Fitting a nanobody to precorrin-2 dehydrogenase

This site on precorrin-2 dehydrogenase from Pseudomonadota poses a problem of mixed chemistry. A helical stretch rich in acidic side chains lies beside strands and loops where charged and hydrophobic residues mingle, and a binder must compensate each polar group it covers for the water that group loses.

Target sequence: MDHLPIFCQLRDRDCLIVGGGDVAERKARLLLEAGARLTVNALTFIPQFTVWANEGMLTLVEGPFDETLLDSCWLAIAGRSQPLTTIPSGDRSH

Starting nanobody: QVQLQESGGGLVQAGGSLRLSCAASAADSRVLTMGWYRQAPGKERAAAAAAGERGRTAAADSVKGRFTISRDNAKNTVYLQMNSLKPEDTAVYYCAANFARLPGTFYWGQGTQVTVSS

Structure prediction before any mutation:
């Protein structure tokens, strides 16, 4: 048994997505529709994330994965098809 | 308006210790993560250590075991205890922080110089 479906109340919950690509965008859309307070951490972001941030709908944190952001969320989601895992990142500063 | 104020830099002999501090001020904004970046001469700015709201910490491999980060949430202040300093640690050290309800980028201090002599 590799999967357990669950129903979560996400309204006004602090959520973190790690990743800024297409997979992360689909997950972000679902979390926003559920009313979550969303932070997204990634090295780069596809344009939809910029649209959402400019509208005040979420917070973007540009950079490699910052695991200390886990202190600021109730739920963290990988922006790839990996459940509840930290996405490996290189040390990149800009 | 967000303001980050660093202090504690200076000149120290190799093997010595130094303690940096950074106080963040922003009306009503919750501080998510706070940390330290450093930029050595001729190099790009790189993460050194970070601390989350509930005590989670991270540190670059090059400083693990020598640098300890800690955070006082009541004062919105982060500290970096730097022990067993090496000449390679010579850099400008920048405080950085993310704030809730502000744009989703790091806010930066002006930097404080740390110089480790041989």
């Amino acid at each position: 048994m590799d999967h357990l479906p669950i129903f979560c109340q996400l309204r006004d919950r602090d959520c973190l997505i790690v990743g800024g690509g297409d997979v992360a965008e689909r997950k972000a859309r679902l979390l926003l529709e559920a009313g979550a307070r969303l932070t997204v951490n990634a090295l780069t972001f596809i344009p939809q994330f910029t649209v959402w941030a400019n509208e005040g709908m979420l917070t973007l944190v540009e950079g490699p994965f910052d695991e200390t952001l886990l202190d600021s969320c109730w739920l963290a989601i990988a922006g790839r098809s990996q459940p509840l895992t930290t996405i490996p990142s290189g040390d990149r500063s800009h | 308006q967000v303001q980050l104020q660093e202090s504690g830099g200076g000149l120290v002999q190799a093997g010595g210790s130094l303690r940096l501090s950074c106080a963040a001020s922003a009306a009503d904004s919750r501080v998510l993560t706070m940390g330290w970046y450093r930029q050595a001469p001729g190099k790009e700015r790189a993460a050194a250590a970070a601390a989350g709201e509930r005590g989670r910490t991270a540190a670059a491999d090059s400083v693990k075991g020598r640098f300890t980060i800690s955070r006082d949430n009541a004062k919105n202040t982060v500290y970096l205890q730097m022990n067993s300093l090496k000449p390679e640690d010579t850099a400008v050290y920048y405080c950085a922080a993310n704030f809730a309800r502000l744009p989703g980028t790091f806010y930066w201090g002006q930097g404080t110089q740390v110089t480790v002599s041989s």

All structures and outcomes here come from computed predictions of the interface, not from measurement. Numbering is sequential along each chain, with no antibody scheme. Each candidate is made from and compared with the reference, the best design so far.

The first candidate carries R56E in the binder's CDR2 loop. Arg56 rests against target Thr68 and Leu70 and holds Asp71 through both a salt bridge and a backbone hydrogen bond. The candidate underperforms the reference in silico, and no reliable binding geometry emerges. The likely reason is charge reversal, which sets a carboxylate against an acidic surface.

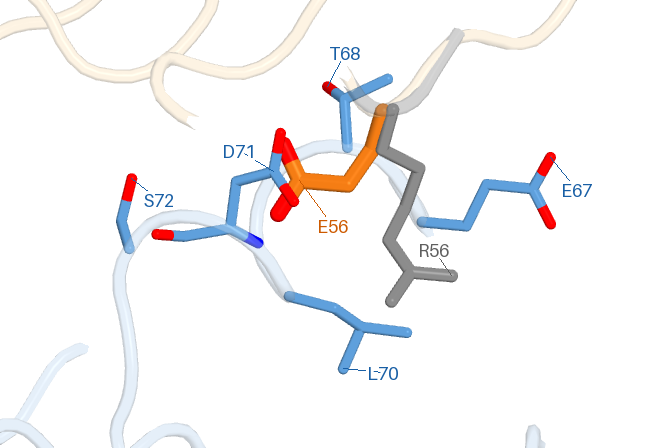
R56E is overlaid on the reference pose, with the old side chain in gray, the new one in orange and target residues, including Thr68, Leu70 and Asp71, in blue. These views use one predicted model apiece and draw its polar contacts as dashes; only those that persist from model to model count as bonds in the text.

In CDR1, R30G removes the arginine that forms a salt bridge with target Asp14. This mutation underperforms in silico, leaving the binder's placement uncertain. Loss of the charge pair probably matters, although glycine may also loosen the loop.

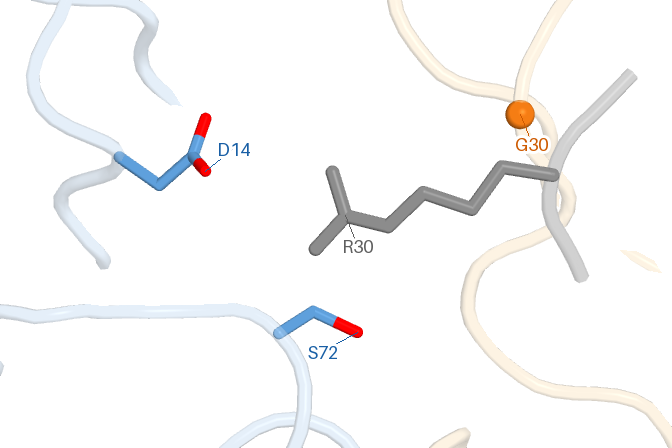
R30G is shown with target Asp14 and Ser72.

T105L replaces a CDR3 threonine that only grazes target Leu60. Computed performance is about level, so the reference stays. Leucine also just grazes Leu60, apparently burying little extra surface. Elsewhere, binder Asp61 comes near the like charge of target Asp91.

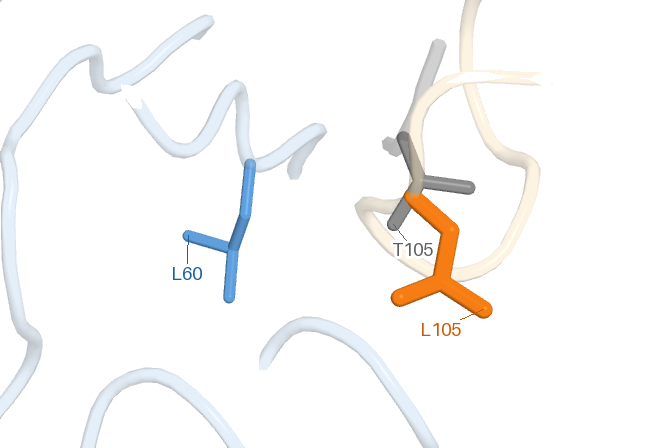
T105L is shown beside target Leu60.

R54Q alters a CDR2 arginine that lies against target Asp71, with hydrogen bonds involving each residue's backbone. The candidate roughly matches the reference in silico and is not kept. Glutamine preserves these contacts, and binder Arg30 gains a hydrogen bond to the backbone of target Ser72. Position 54 therefore seems not to require a positive charge.

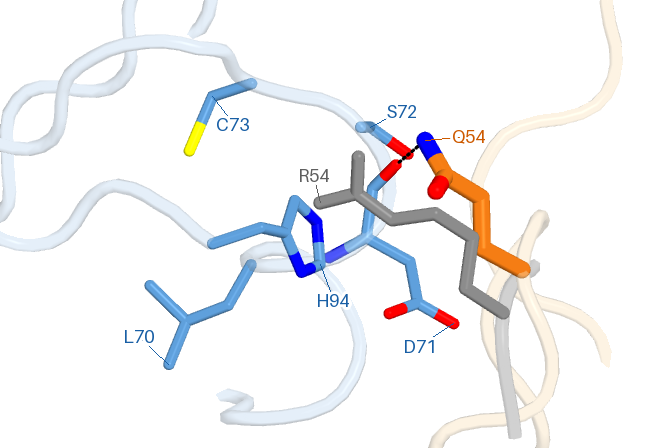
R54Q appears with target Leu70, Asp71, Ser72, Cys73 and His94.

The next candidate combines T57G and L102Y. Binder Thr57 brushes target Glu67 and Thr68, while binder Leu102 has no consistent partner. Together the mutations underperform in silico, and the complex cannot be modelled with confidence. The sparse original contacts do not explain this. Added flexibility at 57 or added bulk at 102 could be responsible.

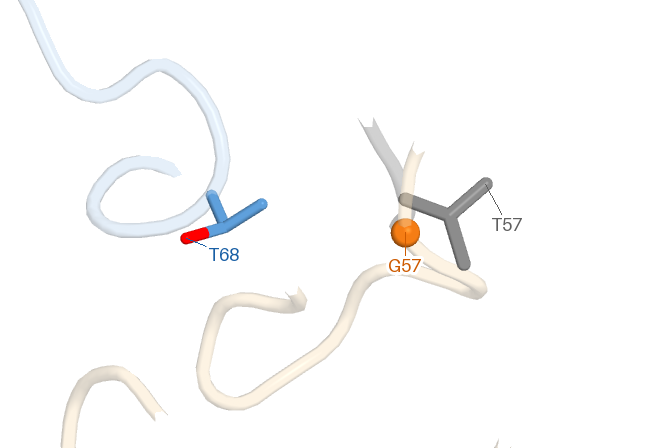
T57G is overlaid on the reference pose near target Thr68.

T105A shortens the threonine that skims target Leu60. In silico, little changes, and the threonine stays. Alanine sits against target Glu62, while binder Arg101 approaches the similarly charged target Arg37. With leucine and alanine both tolerated, position 105 appears to contribute little in this background.

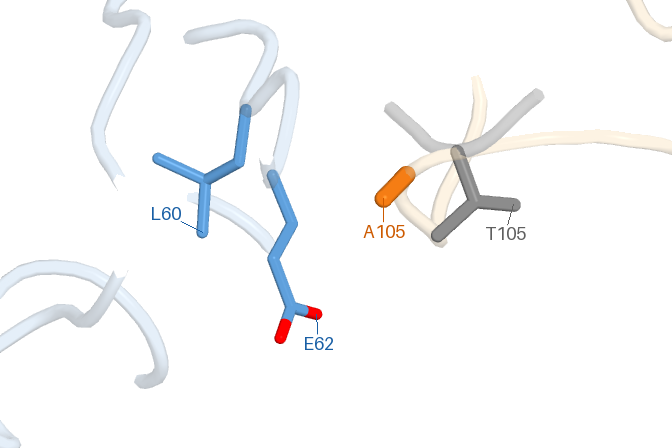
T105A is shown with target Leu60 and Glu62.

A50N and G104N introduce asparagines where binder Ala50 lightly contacts target Thr68 and binder Gly104 lightly contacts target Leu60. This pair outperforms the reference in silico, and both mutations are carried forward. Asn50 makes only glancing contact with target Asp66 and Thr68, and Asn104 has no lasting partner. The contacts neither explain the gain nor show which mutation supplies it.

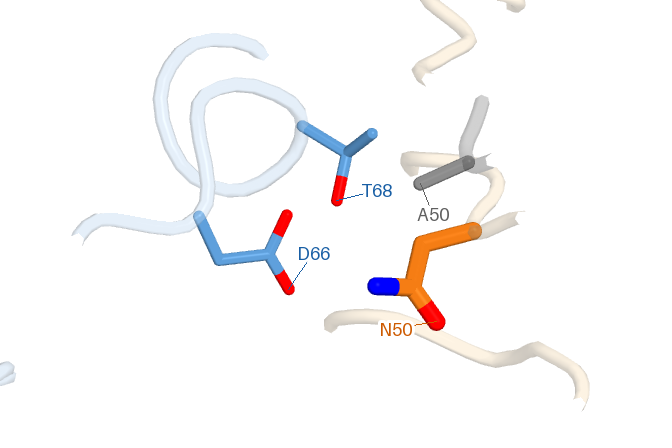
A50N is shown with target Asp66 and Thr68.

G52D and G55E replace two CDR2 glycines. Gly52 sits at the edge of target Thr68 and Asp71, and the backbone of binder Gly55 hydrogen bonds to that aspartate. The candidate underperforms by a wide margin in silico, with no dependable pose. The new carboxylates plausibly repel Asp71, and side chains may also distort a turn that relies on glycine's backbone freedom.

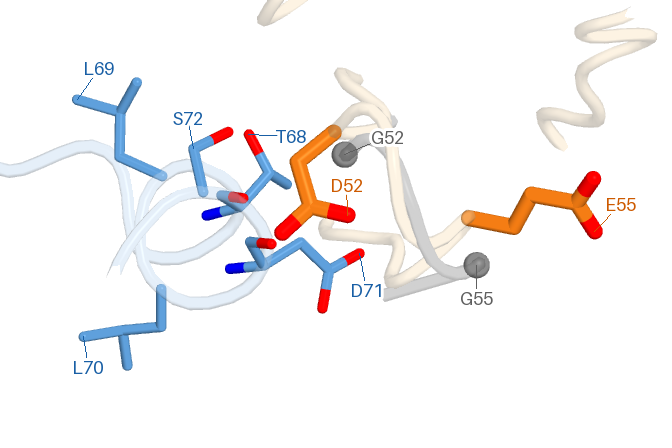
G52D and G55E are overlaid on the reference pose beside target Thr68 through Ser72.

E53L comes with F99L. Binder Glu53 hydrogen bonds to target Ser72 and, through its backbone, to Asp71, while binder Phe99 just reaches target Thr59. In silico the pair falls far below the reference, and its contacts cannot be assigned. Leucine's side chain cannot hydrogen bond to a serine, which may be the cost, but Phe99 could also be supporting the shape of CDR3.

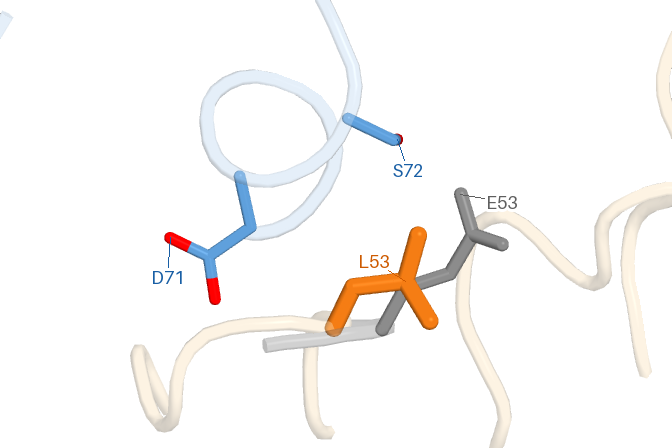
E53L is shown with target Asp71 and Ser72.

A58V enlarges an alanine resting on target Glu67, and R101F replaces an arginine whose backbone hydrogen bonds to target Thr59. The combination outperforms in silico and becomes the reference. Val58 contacts target Glu67 and Thr68. Phe101 keeps the backbone bond and settles against target Arg37, Met57 and Leu58. Binder Thr105 also trades its packing with target Leu60 for hydrogen bonds to the backbones of Leu60 and Glu62. An aromatic ring plausibly suits this patch because it covers nonpolar atoms without bringing a positive charge near Arg37, although the valine may share the credit.

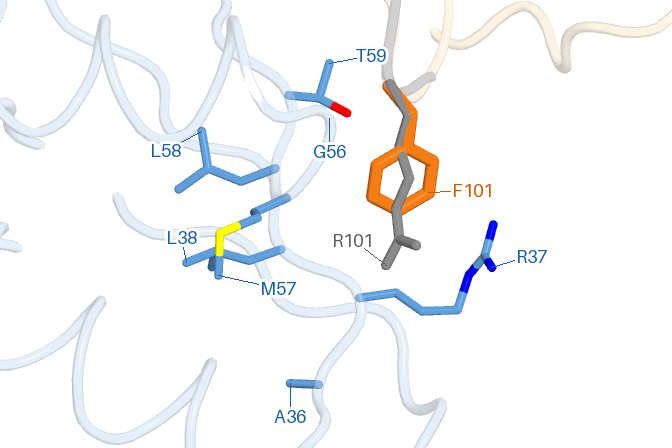
R101F appears among target residues including Arg37, Met57, Leu58 and Thr59.

G52V is paired with T105R. Binder Gly52 grazes target Thr68 and Asp71, and binder Thr105 now lies against target Val61 and Glu62 while bonding to that strand's backbone. The candidate underperforms heavily in silico and yields no trustworthy complex. Valine may crowd the CDR2 turn, as aspartate might have, and arginine is probably too long to reproduce threonine's hydrogen bonds.

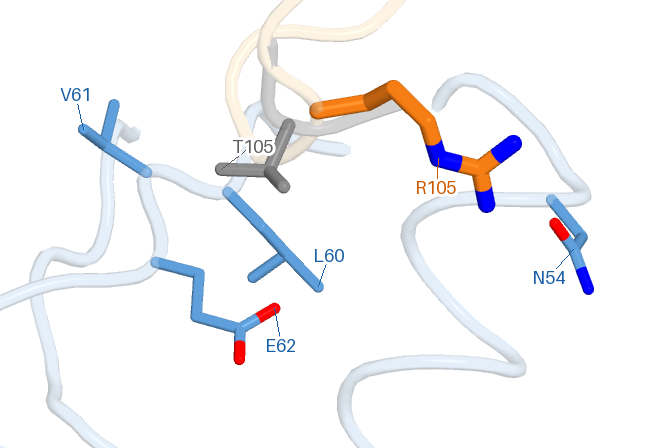
T105R is overlaid on the reference pose with target Asn54, Leu60, Val61 and Glu62.

A51H, made alone, replaces a CDR2 alanine in faint contact with target Thr68. It outperforms the reference in silico and is carried forward. The histidine's own contact with Thr68 remains faint, but binder Asn50 gains a hydrogen bond to target Asp66, and binder Arg56 now presses against target Asp71. Packing is lost between binder Thr33 and target Leu69, and between binder Thr105 and target Val61. The benefit seems indirect, with the larger residue adjusting how its neighbours meet the target.

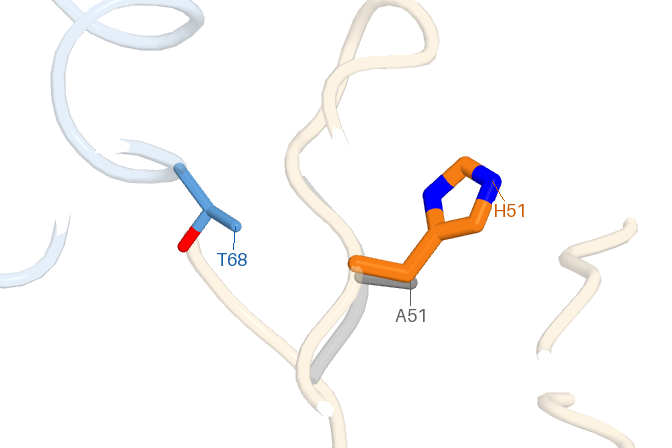
A51H is shown beside target Thr68.

R54K and G55P change adjacent binder residues whose backbones hydrogen bond to target Asp71. Computed performance drops far below the reference, and the binding geometry is unresolved. Proline is a natural suspect, since it lacks an amide hydrogen to donate and restricts the turn, but the lysine's effect cannot be separated out.

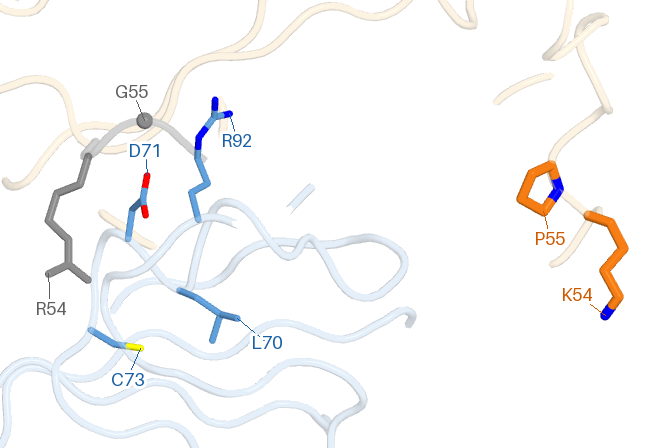
R54K and G55P are overlaid on the reference pose near target Leu70, Asp71, Cys73 and Arg92.

R54N and T105R alter, respectively, the arginine lying on target Asp71 and the threonine bonded to the backbones of target Leu60 and Glu62. This candidate greatly underperforms in silico. Asn54 retains the Asp71 contacts, while Arg105 still touches Glu62 and forms a salt bridge with it but loses the backbone bonds. This suggests that a new charge pair can be a poor trade for well-placed hydrogen bonds, though Asn54 may carry a cost of its own.

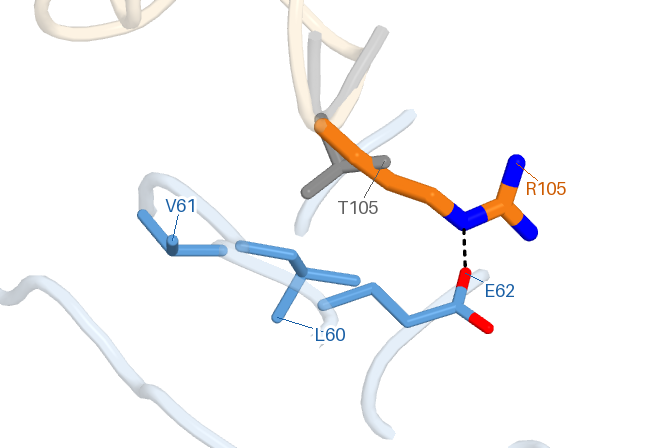
T105R is shown with target Leu60, Val61 and Glu62.

G52D and R54P replace the glycine bordering target Thr68 and Asp71 and the arginine hydrogen bonded to Asp71. In silico, the pair underperforms severely, with no credible placement. Proline would remove a backbone donor, and aspartate would add bulk and negative charge beside the acidic helix. Either could disrupt the loop.

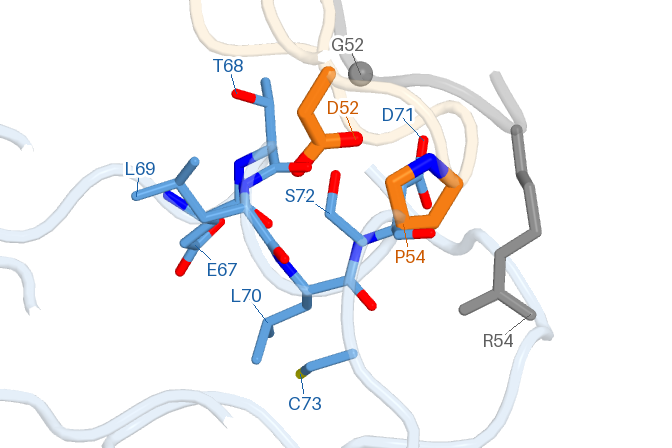
G52D and R54P are overlaid on the reference pose along target Glu67 through Cys73.

R56W accompanies F101Y. Binder Arg56 contacts target Leu70 and pairs with Asp71, while binder Phe101 covers target Arg37, Met57 and Leu58. The result is a large underperformance in silico, and the pose is too uncertain to read. Tryptophan, like glutamate earlier, cannot supply the salt bridge, which suggests a shared cause. The tyrosine hydroxyl may add a penalty.

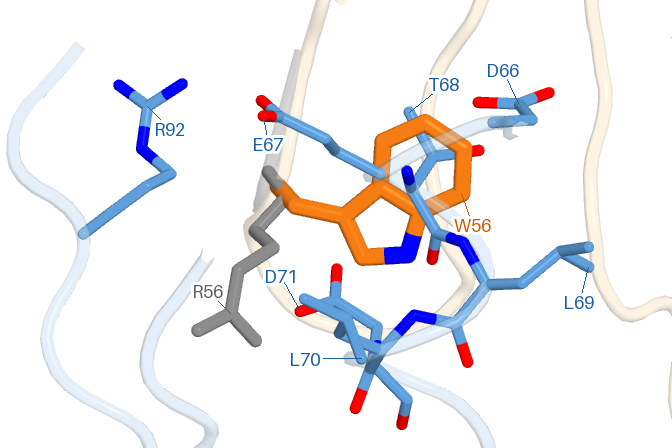
R56W is overlaid on the reference pose with target Asp66 through Asp71 and Arg92.

R54K returns with F101Q, changing the arginine on target Asp71 and the ring on target Arg37, Met57 and Leu58. The reference far outperforms this candidate in silico. Lys54 keeps its packing and its own backbone bond to Asp71 but loses the bond to that residue's backbone. Gln101 retains only the backbone bond to target Thr59. Both losses may matter, and new packing of binder Phe106 against target Val61 evidently does not offset them.

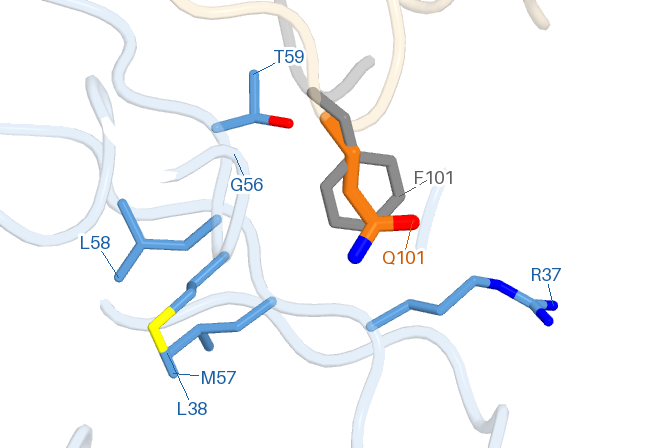
F101Q appears with target residues including Arg37, Met57, Leu58 and Thr59.

G55Q and F101N put amide side chains in place of the glycine bonded to target Asp71 and the phenylalanine spanning target Arg37, Met57 and Leu58. The candidate underperforms sharply in silico and has no well-defined pose. Asparagine probably covers less of the patch than the ring does, while glutamine may strain the turn at 55, as glutamate and proline might.

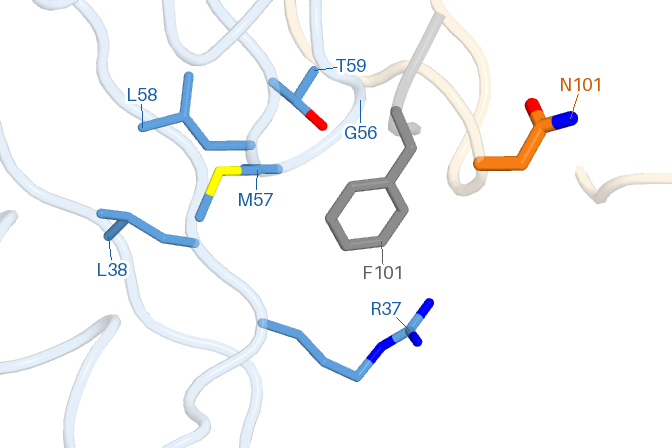
F101N is overlaid on the reference pose near target Arg37, Met57, Leu58 and Thr59.

The best design overall carries A50N, A51H, A58V, R101F and G104N. It far outperforms the starting nanobody in silico, and its interface is predicted with moderate confidence.

Final sequence: QVQLQESGGGLVQAGGSLRLSCAASAADSRVLTMGWYRQAPGKERAAAANHGERGRTVAADSVKGRFTISRDNAKNTVYLQMNSLKPEDTAVYYCAANFAFLPNTFYWGQGTQVTVSS

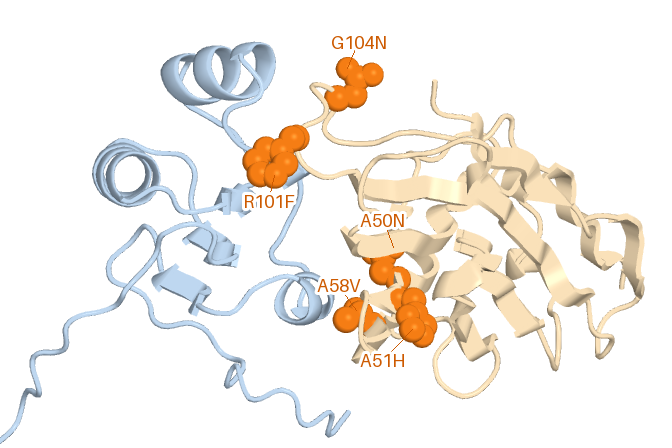
The whole final complex shows the target in pale blue, the binder in pale orange and the side chains that differ from the start as orange spheres.

The predictions favor a binder whose CDR2 backbone, from 53 to 56, hydrogen bonds to target Asp71, with arginine at 56 supplying the opposite charge. They support keeping binder Gly52, Gly55 and the polar Glu53 facing target Ser72, although these were changed only in paired mutations. Position 54 accepts glutamine in the starting background. Nearby, histidine at 51 appears to help indirectly, binder Asn50 bonds to target Asp66, and binder Thr33 and Val58 meet target Thr68.

Beyond the helix, the favored design has a positive side chain at 30 for target Asp14, phenylalanine at 101 against target Arg37, Met57 and Leu58, and a small hydroxyl-bearing threonine at 105 for the backbones of target Leu60 and Glu62. The predictions disfavor candidates that add acid or proline to the CDR2 turn, remove binder Arg30 or Arg56, make position 101 more polar than phenylalanine, or put arginine at 105.